The target is a polymerase nucleotidyl transferase domain-containing protein from Nocardioides, or possibly one domain of it.

Target sequence: MTGKRARVLEPETFSGAGPRAEALLRHRDEVLDVVQSYGGRDVHVFGSVARGTDHDGSDIDLVFFEDRPVSLLASLWMHRQLNEILGASVDVFAAGELPPRTLDAIAPDAVLL

Starting antibody Fv, with its heavy and light chains each numbered sequentially: VH: EVQLQQSGTVLARPGTSVKMSCKASGYTSRYDEVHWVKQRPGQGLEWIGSILPSINLINYKQKFKGKAKLTAVTSASTAYMEVNSLTNEDSAVYYCTRSNVQTQEEYWGQGTLVTVSA VL: DIQMTQTTSSLSASLGDRVTIGCRASQDVDIYLNWYQQKPDGAVRLLIYYASNLASGVPSRFSGSGSGTHFSLTISNLEQEDIGTYFCHQDYSIVATFGSGTKLEIK

Predicted complex (target, then binder):
């Protein structure tokens, strides 16, 4: 547990233009509300959607920050709700559950939603 | 219990390529990361690279960039490594591991022996 | 790349002994240091993750300690099945690295 990083990855606001980016922007407030209802904050987009290279088959990759661990059950419900809202495959990660090396690897692409 | 089954022994000629596989029996998680490790006869373990298939995050040790190529087919719970331009220095046992980055549960394959000879 | 140094390449001990294997990182790796055991038949398993956490199914006679750049693995009450080679491993950086290994033999 010690050594986990909790930070806002990047201050830029997300403004992508691909089909997954458009879905994400259309439902932005709904996504933020779902994550917040489970104790998350500072939702970031990364991967192809954040880079602007997404297409119809792309996953939507999200990372959020939490002050307390999100339970396994809550995580499963969050995934289900986000997939339904966005009509796409969503990979959502709690930053505190990722190794620092993984956070470091995604940081260059990450953009605040 | 998760088991990793790696593909069989390869006898190869210099200058050719080999593609080896690592199949998990049982569950896959978006948190699963696959690592590849080289061990030459009588030597220690050398990390080659990793793939986190859920986000297609791939990393290599510098000496293996362009030499090894990592891929995965998540629907088949199978990761692959291709090693090109084989030389005698590539003769080794190659292990795969599957590690859940959230829980730190980790499993090792039995290894694939690659022998490169003229 | 972060170099991992295990200065002791082989170590001989008796059944029931307490054995300590050291590992030093060339840079601060926080707690992101793992220990692996390779049996004589080649099988590898994770023993310790994040410096001090015992992996599932590993006997409690194994323990790890340290942070930053200096780490150790301790085996209490050495048993015959503990014969093998022990590797430290950092995964703090994007590029992971192993130590050179310490071979443990029973006198």
């Amino acid at each position: 547990m010690t050594g986990k990083r909790a930070r806002v990855l990047e201050p830029e606001t997300f403004s992508g233009a691909g089909p997954r980016a458009e879905a994400l922007l259309r439902h932005r407030d709904e996504v933020l509300d779902v994550v917040q209802s489970y104790g998350g904050r500072d939702v970031h987009v990364f991967g192809s959607v954040a880079r602007g290279t997404d297409h119809d088959g792309s996953d939507i990759d999200l990372v959020f920050f939490e002050d307390r661990p999100v339970s396994l059950l809550a995580s499963l419900w969050m995934h289900r709700q986000l997939n339904e809202i966005l009509g796409a495959s969503v990979d959502v990660f709690a930053a505190g559950e990722l190794p620092p090396r993984t956070l470091d690897a995604i940081a260059p692409d990450a953009v605040l939603l | 219990e998760v088991q990793l089954q790696q593909s069989g022994t390869v006898l190869a000629r210099p200058g050719t390529s080999v593609k080896m596989s690592c199949k998990a029996s049982g569950y896959t998680s978006r948190y699963d990361e696959v690592h590849w490790v080289k061990q030459r006869p009588g030597q220690g373990l050398e990390w080659i690279g990793s793939i986190l298939p859920s986000i297609n995050l791939i990393n290599y040790k510098q000496k293996f960039k362009g030499k090894a190529k990592l891929t995965a087919v998540t629907s088949a719970s199978t990761a692959y490594m291709e090693v090109n331009s084989l030389t005698n220095e590539d003769s080794a046992v190659y292990y795969c591991t599957r590690s859940n980055v959230q829980t730190q549960e980790e499993y090792w394959g039995q290894g694939t022996l690659v022998t490169v000879s003229a | 790349d972060i170099q991992m140094t295990q200065t002791t390449s082989s170590l001989s001990a008796s059944l029931g002994d307490r054995v300590t294997i050291g590992c030093r990182a060339s840079q601060d790796v926080d707690i992101y240091l793992n220990w692996y055991q390779q049996k004589p038949d080649g099988a590898v398993r994770l023993l310790i993750y994040y410096a001090s956490n015992l992996a599932s199914g590993v006997p409690s006679r194994f323990s790890g300690s340290g942070s930053g750049t200096h780490f150790s693995l301790t085996i209490s009450n050495l048993e015959q099945e503990d014969i093998g080679t022990y590797f430290c491993h950092q995964d703090y950086s994007i590029v992971a690295t192993f130590g050179s290994g310490t071979k443990l033999e029973i006198k």

Every structure and binding effect here is a computational prediction, and none has been measured.

## Step 1: heavy Glu106→Asp

Q: Heavy Glu106, in CDR-H3, has no steady contact with the target. Does Glu106→Asp bind more or less avidly than the starting design, our first template?

A: Less avidly, by prediction, so the template stays. Asp106 makes no steady contact either, but heavy Arg30 leaves target Ser75, Val92 and Phe93 for a salt bridge with target Asp91. Any effect of the shorter side chain seems indirect, and the contacts do not establish a cause.

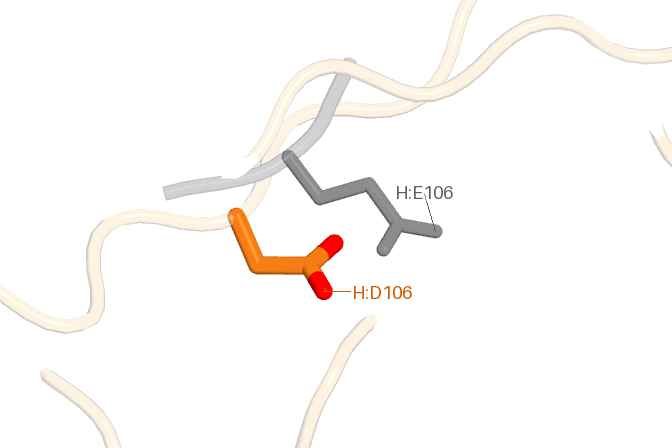
Heavy Glu106→Asp, with the old side chain gray and the new one orange; target residues, blue in close-ups, are too distant to appear here. Here and below, any dashes link polar atoms that lie close in one sampled model; the discussion ignores those that don't recur across predictions.

## Step 2: light Asp91→Phe

Q: Light Asp91, in CDR-L3, lies against target Arg101 and holds it with a salt bridge and a backbone hydrogen bond. Where does Asp91→Phe stand relative to the template?

A: Behind it in predicted binding, and the edit is dropped. The variant cannot be placed reliably on the target. A neutral ring cannot pair with arginine's charge as a carboxylate does, which probably explains the loss.

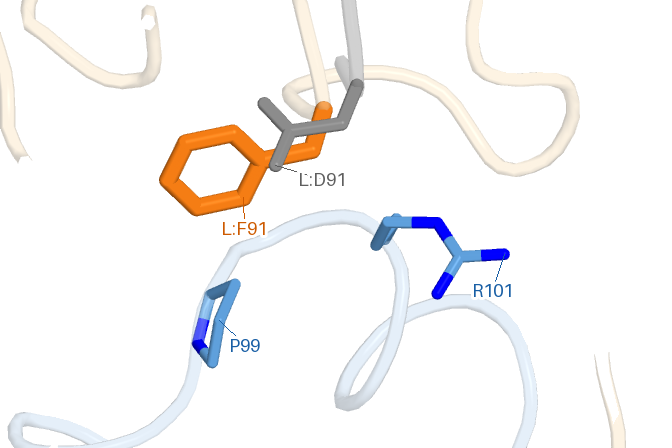
Light Asp91→Phe with target Pro99 and Arg101.

## Step 3: heavy Leu57→Ile

Q: Heavy Leu57, in CDR-H2, rests against Ala105 in a target helix. Does Leu57→Ile enhance binding?

A: No, computed binding is diminished, and leucine stays. No dependable pose emerges. The two side chains are equal in size and both hydrophobic, so shape may matter here: isoleucine branches closer to the backbone.

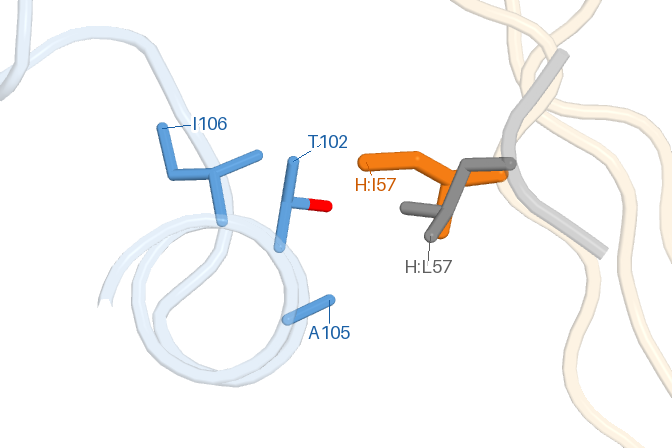
Heavy Leu57→Ile with target Thr102, Ala105 and Ile106.

## Step 4: heavy Ser99→Leu

Q: Heavy Ser99, in CDR-H3, makes no lasting contact with the target. Is Ser99→Leu likely to make the binder stickier?

A: Yes, it is predicted to be stickier, and this variant becomes the template. Leu99 only grazes target Arg101, which hardly explains the gain. The larger hydrophobic side chain may fill space near that arginine or steady its own loop.

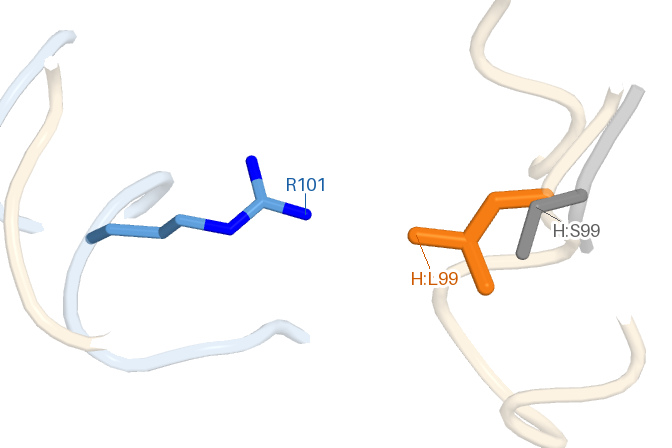
Heavy Ser99→Leu with target Arg101.

## Step 5: heavy Ser54→Trp

Q: Heavy Ser54, in CDR-H2, brushes target Asp59, Asp61, Asp91 and Phe93. Should we worry that Ser54→Trp might harm binding?

A: Yes, binding is predicted to worsen greatly, so serine stays. The modelled complex is too uncertain to show new contacts. A small hydroxyl suits a spot bordered by aspartates, whereas a bulky indole probably crowds them and displaces their water.

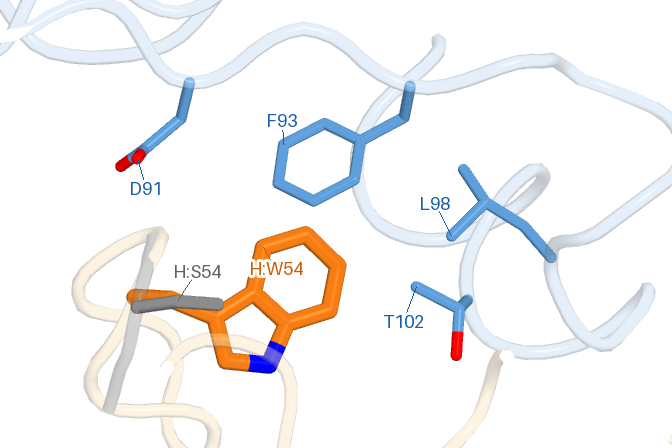
Heavy Ser54→Trp with target Asp91, Phe93, Leu98 and Thr102.

## Step 6: heavy Gln102→Leu

Q: Heavy Gln102, in CDR-H3, lies along target Glu97 and hydrogen-bonds to it. Is Gln102→Leu likely to hurt the interaction?

A: No, the modelled interaction stays about the same, and the template is unchanged. Leucine gives up the hydrogen bond but still touches target Glu97, suggesting that nonpolar contact can compensate. Heavy Arg30 switches partners just as in step 1, so that switch need not be costly.

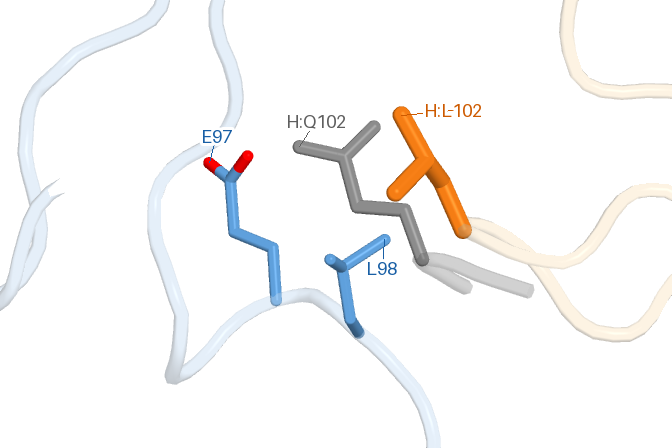
Heavy Gln102→Leu with target Glu97 and Leu98.

## Step 7: heavy Tyr31→Ile

Q: Heavy Tyr31, in CDR-H1, sits against target Phe93 and Leu98 and hydrogen-bonds to target Glu97. Does Tyr31→Ile bind more or less avidly than the template?

A: Less avidly, by prediction, and tyrosine stays. Isoleucine keeps only the Phe93 contact, while heavy Arg30 trades its partners for salt bridges with target Asp59 and Asp91. The likely cost is the loss of tyrosine's reach and its hydroxyl.

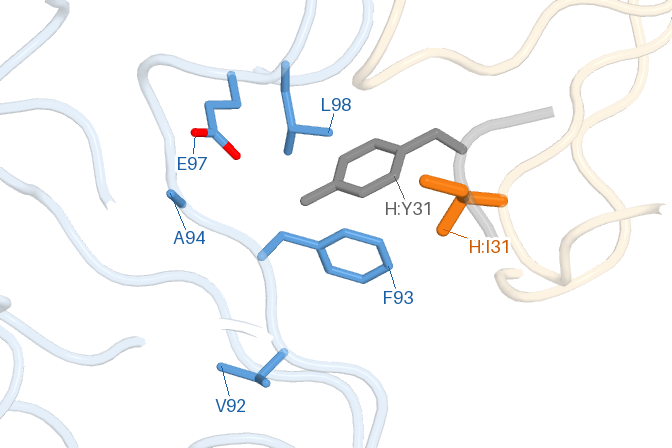
Heavy Tyr31→Ile with target Val92, Phe93, Ala94, Glu97 and Leu98.

## Step 8: heavy Leu57→Asn

Q: Heavy Leu57 touches target Ala105. Where does Leu57→Asn, with a similar outline but a polar tip, stand relative to the template?

A: Far behind in predicted binding, so it is discarded. No trustworthy pose is found. An amide is presumably a poor partner for alanine's methyl group. Together with step 3, this suggests that both leucine's shape and its hydrophobicity count.

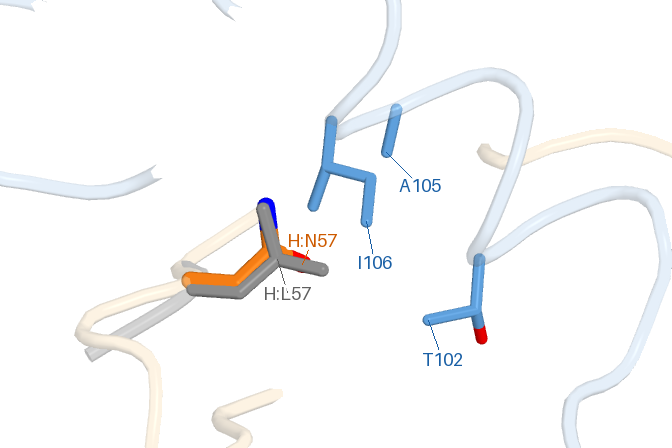
Heavy Leu57→Asn, with the variant laid onto the earlier design's pose, beside target Thr102, Ala105 and Ile106.

## Step 9: heavy Val101→Glu

Q: Heavy Val101, in CDR-H3, leans on Pro99 in a target loop. Does Val101→Glu enhance binding?

A: No, computed binding is sharply diminished, and valine remains. Where this variant would sit is unclear. The edit probably forces a charge against proline's nonpolar ring, and nearby target Glu97 may repel it too.

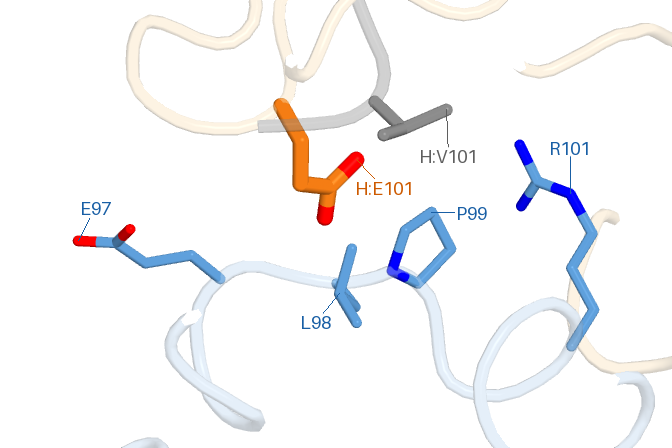
Heavy Val101→Glu with target Glu97, Leu98, Pro99 and Arg101.

## Step 10: heavy Leu52→Met

Q: Heavy Leu52, in CDR-H2, only just reaches target Thr102. Is Leu52→Met likely to make the binder stickier?

A: Yes, it is expected to be stickier, and Met52 joins heavy Leu99 in the template. Methionine settles against target Phe93. Elsewhere, heavy Arg30 meets target Asp91, heavy Tyr31 hydrogen-bonds to the backbone of target Ala94, and heavy Glu33 hydrogen-bonds to target Thr102. The longer, flexible side chain seems to reach an aromatic surface that leucine misses.

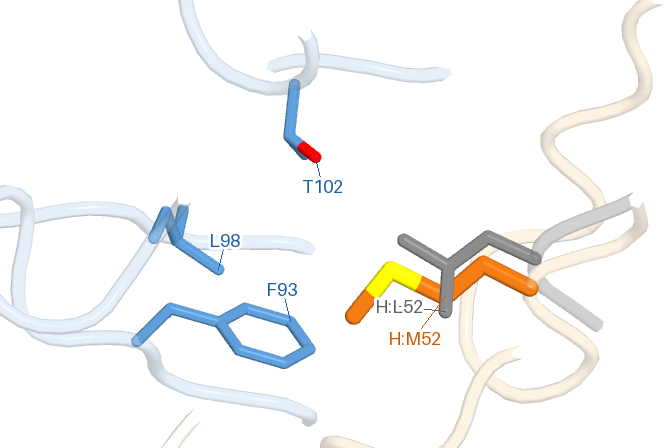
Heavy Leu52→Met with target Phe93, Leu98 and Thr102.

## Step 11: heavy Gln102→Leu

Q: With heavy Met52 in place, heavy Gln102 still touches and hydrogen-bonds to target Glu97. Should we worry that Gln102→Leu might harm binding in this template?

A: No, it is predicted to enhance binding, and the edit is carried forward. Leucine again rests on target Glu97 without the hydrogen bond. Light Ile94 gains contact with target Asp104, while the contacts that heavy Arg30, Tyr31 and Glu33 acquire in step 10 disappear. These changes do not clearly explain the gain, but the contrast with step 6 suggests that an edit's value depends on the rest of the binder.

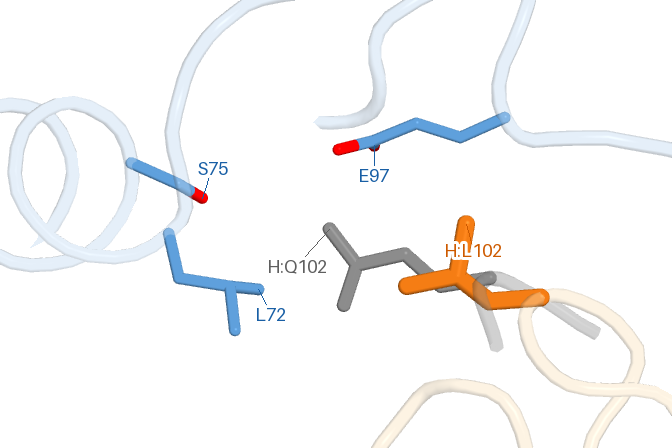
Heavy Gln102→Leu with target Leu72, Ser75 and Glu97.

## Step 12: heavy Leu102→Ile

Q: Heavy Leu102 now lies against target Glu97. Is Leu102→Ile likely to hurt the interaction?

A: Yes, the prediction is that it hurts, so leucine stays. Isoleucine still touches Glu97, but heavy Tyr31 loses its hydrogen bond to that residue. Heavy Arg30 leaves target Ser75 and Phe93 to pair with target Asp91, and light Tyr32 gains a hydrogen bond to target Thr2. Branching near the backbone may unsettle the neighboring contacts.

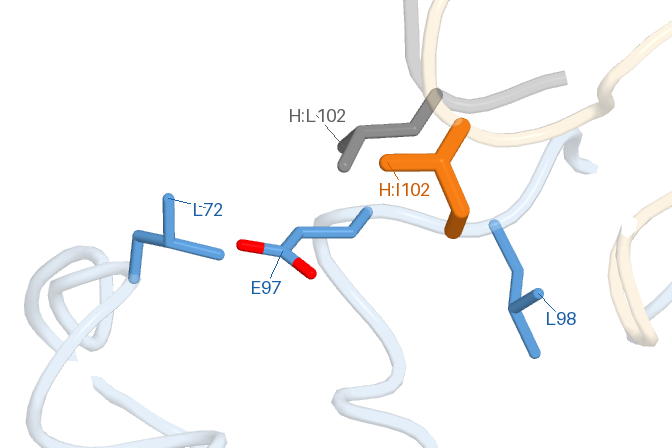
Heavy Leu102→Ile with target Leu72, Glu97 and Leu98.

## Step 13: heavy Ile55→Met

Q: Heavy Ile55, in CDR-H2, nestles among target Phe46, Asp61 and Phe93. Does Ile55→Met bind more or less avidly than the template?

A: About equally avidly, as modelled, and isoleucine is retained. Methionine keeps both phenylalanines and exchanges Asp61 for target Leu98 and Thr102. Heavy Leu57 gains target Ile106, but heavy Met52 loses target Phe93 and heavy Arg30 loses its hydrogen bond to target Ser75. The gains and losses plausibly cancel.

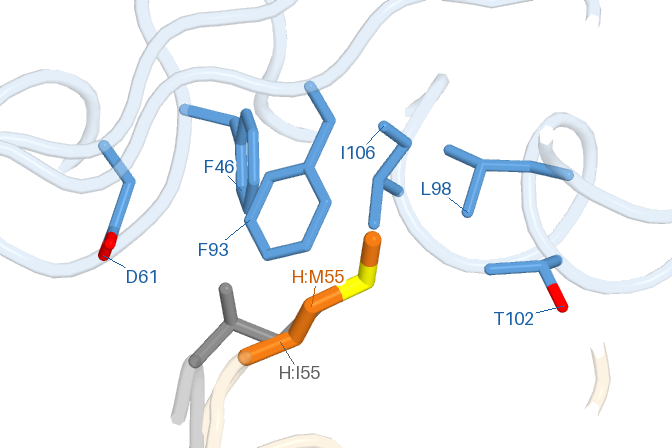
Heavy Ile55→Met with target Phe46, Asp61, Phe93, Leu98, Thr102 and Ile106.

## Step 14: heavy His35→Phe

Q: Heavy His35, in CDR-H1, makes glancing contact with target Arg101. Where does His35→Phe stand relative to the template?

A: Roughly level in predicted binding, so histidine stays. Phenylalanine has no steady target contact, and the faint one it gives up apparently contributes little.

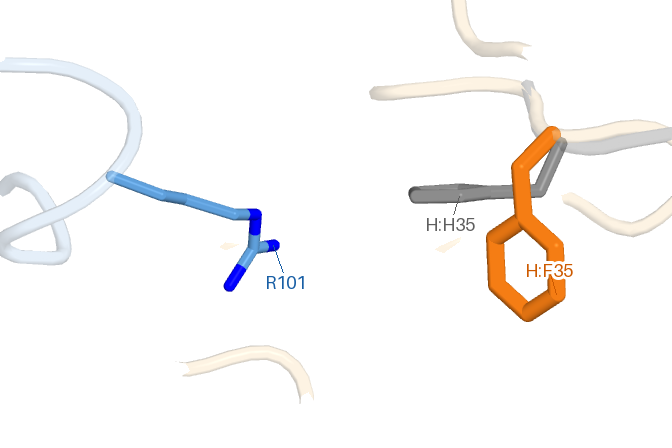
Heavy His35→Phe with target Arg101.

## Step 15: heavy Tyr31→Leu

Q: In the current template, heavy Tyr31 touches target Phe93 and Glu97 and hydrogen-bonds to the latter. Does Tyr31→Leu enhance binding?

A: No, computed binding is diminished, and the edit is dropped. Leucine touches both residues but cannot form the hydrogen bond. As in step 7, an aliphatic side chain seems insufficient, though neither edit separates the value of the hydroxyl from that of the ring.

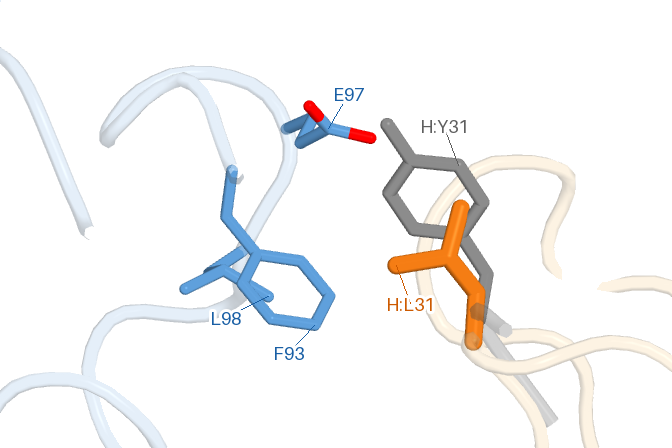
Heavy Tyr31→Leu with target Phe93, Glu97 and Leu98.

## Step 16: heavy Ile55→Phe

Q: Heavy Ile55 contacts target Phe46, Asp61 and Phe93. Is Ile55→Phe likely to make the binder stickier?

A: No, it is predicted to be far less sticky, and the template stands. The binder shifts, and the new ring touches target Phe46 and Asp61 but misses Phe93. Heavy Tyr31 loses its hydrogen bond to target Glu97, and heavy Arg30 leaves target Ser75 and Phe93 for salt bridges with target Asp59, Asp61 and Asp91. Since flexible methionine is tolerated, the rigid ring is probably too wide for this site.

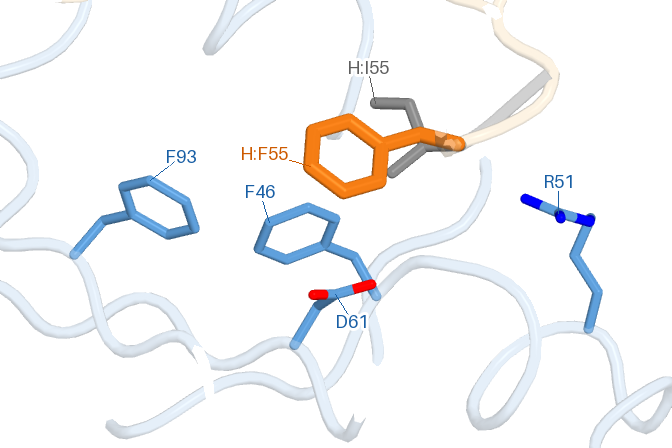
Heavy Ile55→Phe, with the old binder laid onto the new pose, beside target Phe46, Arg51, Asp61 and Phe93.

## Step 17: heavy Arg30→Met

Q: Heavy Arg30, in CDR-H1, hydrogen-bonds to target Ser75 and lies against target His79 and Phe93. Should we worry that Arg30→Met might harm binding?

A: No, predicted binding is about the same, and the template keeps arginine. Methionine loses the hydrogen bond but touches both rings, suggesting that a long side chain can serve here without a charge.

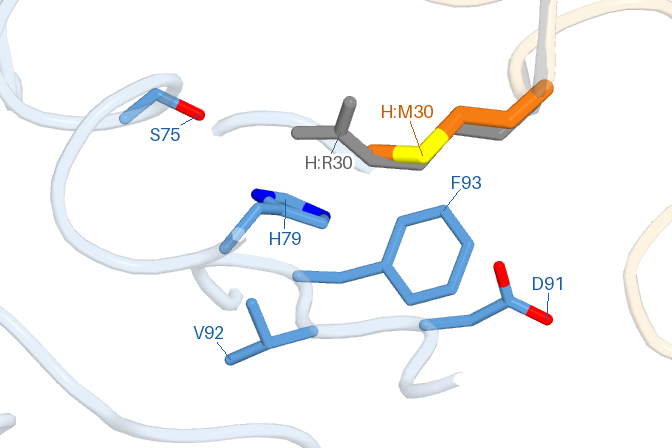
Heavy Arg30→Met with target Ser75, His79, Asp91, Val92 and Phe93.

## The resulting design

The best design is the template from step 11, carrying heavy Leu52→Met, Ser99→Leu and Gln102→Leu. It is predicted to bind far better than the starting design, and its interface is modelled with confidence.

Final sequence: VH: EVQLQQSGTVLARPGTSVKMSCKASGYTSRYDEVHWVKQRPGQGLEWIGSIMPSINLINYKQKFKGKAKLTAVTSASTAYMEVNSLTNEDSAVYYCTRLNVLTQEEYWGQGTLVTVSA VL: DIQMTQTTSSLSASLGDRVTIGCRASQDVDIYLNWYQQKPDGAVRLLIYYASNLASGVPSRFSGSGSGTHFSLTISNLEQEDIGTYFCHQDYSIVATFGSGTKLEIK

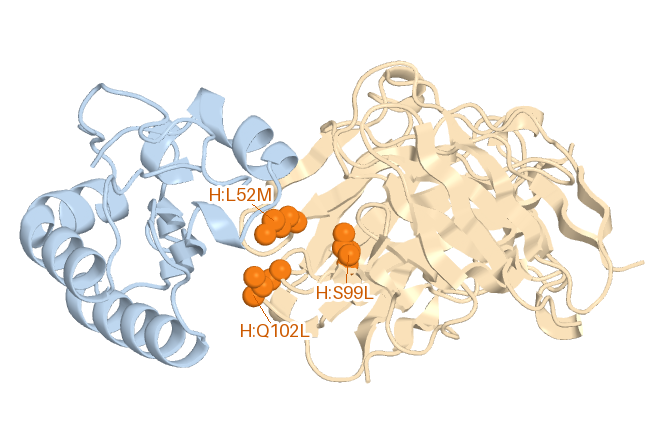
The whole final complex, with the target pale blue, the binder pale orange and the side chains that differ from the start as orange spheres.

## What this target wants from a binder

The predictions favor well-fitted hydrophobic side chains around target Phe93: methionine at heavy 52, isoleucine or methionine at heavy 55, and tyrosine at heavy 31, where it also hydrogen-bonds to target Glu97. Heavy 30 accepts either arginine or methionine.

Along the target's stretch from Glu97 to Ala105, they favor nonpolar partners: heavy Leu102 for Glu97, at least alongside heavy Met52, then heavy Val101 for Pro99 and heavy Leu57 for Ala105. Heavy Leu99 is favored despite little direct contact. Target Arg101 is met by two acids, light Asp91 and heavy Glu33, though only the former is tested. Light Tyr32 on target Pro100 and light Ile94 on target Asp104 and Ala105 are also untested.

The predictions argue against bulky rings at heavy 54 and 55, asparagine at heavy 57, glutamate at heavy 101, aliphatic replacements for heavy Tyr31, and phenylalanine in place of light Asp91. Even conservative edits deserve care: isoleucine for leucine at heavy 57 or 102, and aspartate for glutamate at heavy 106, each weaken predicted binding.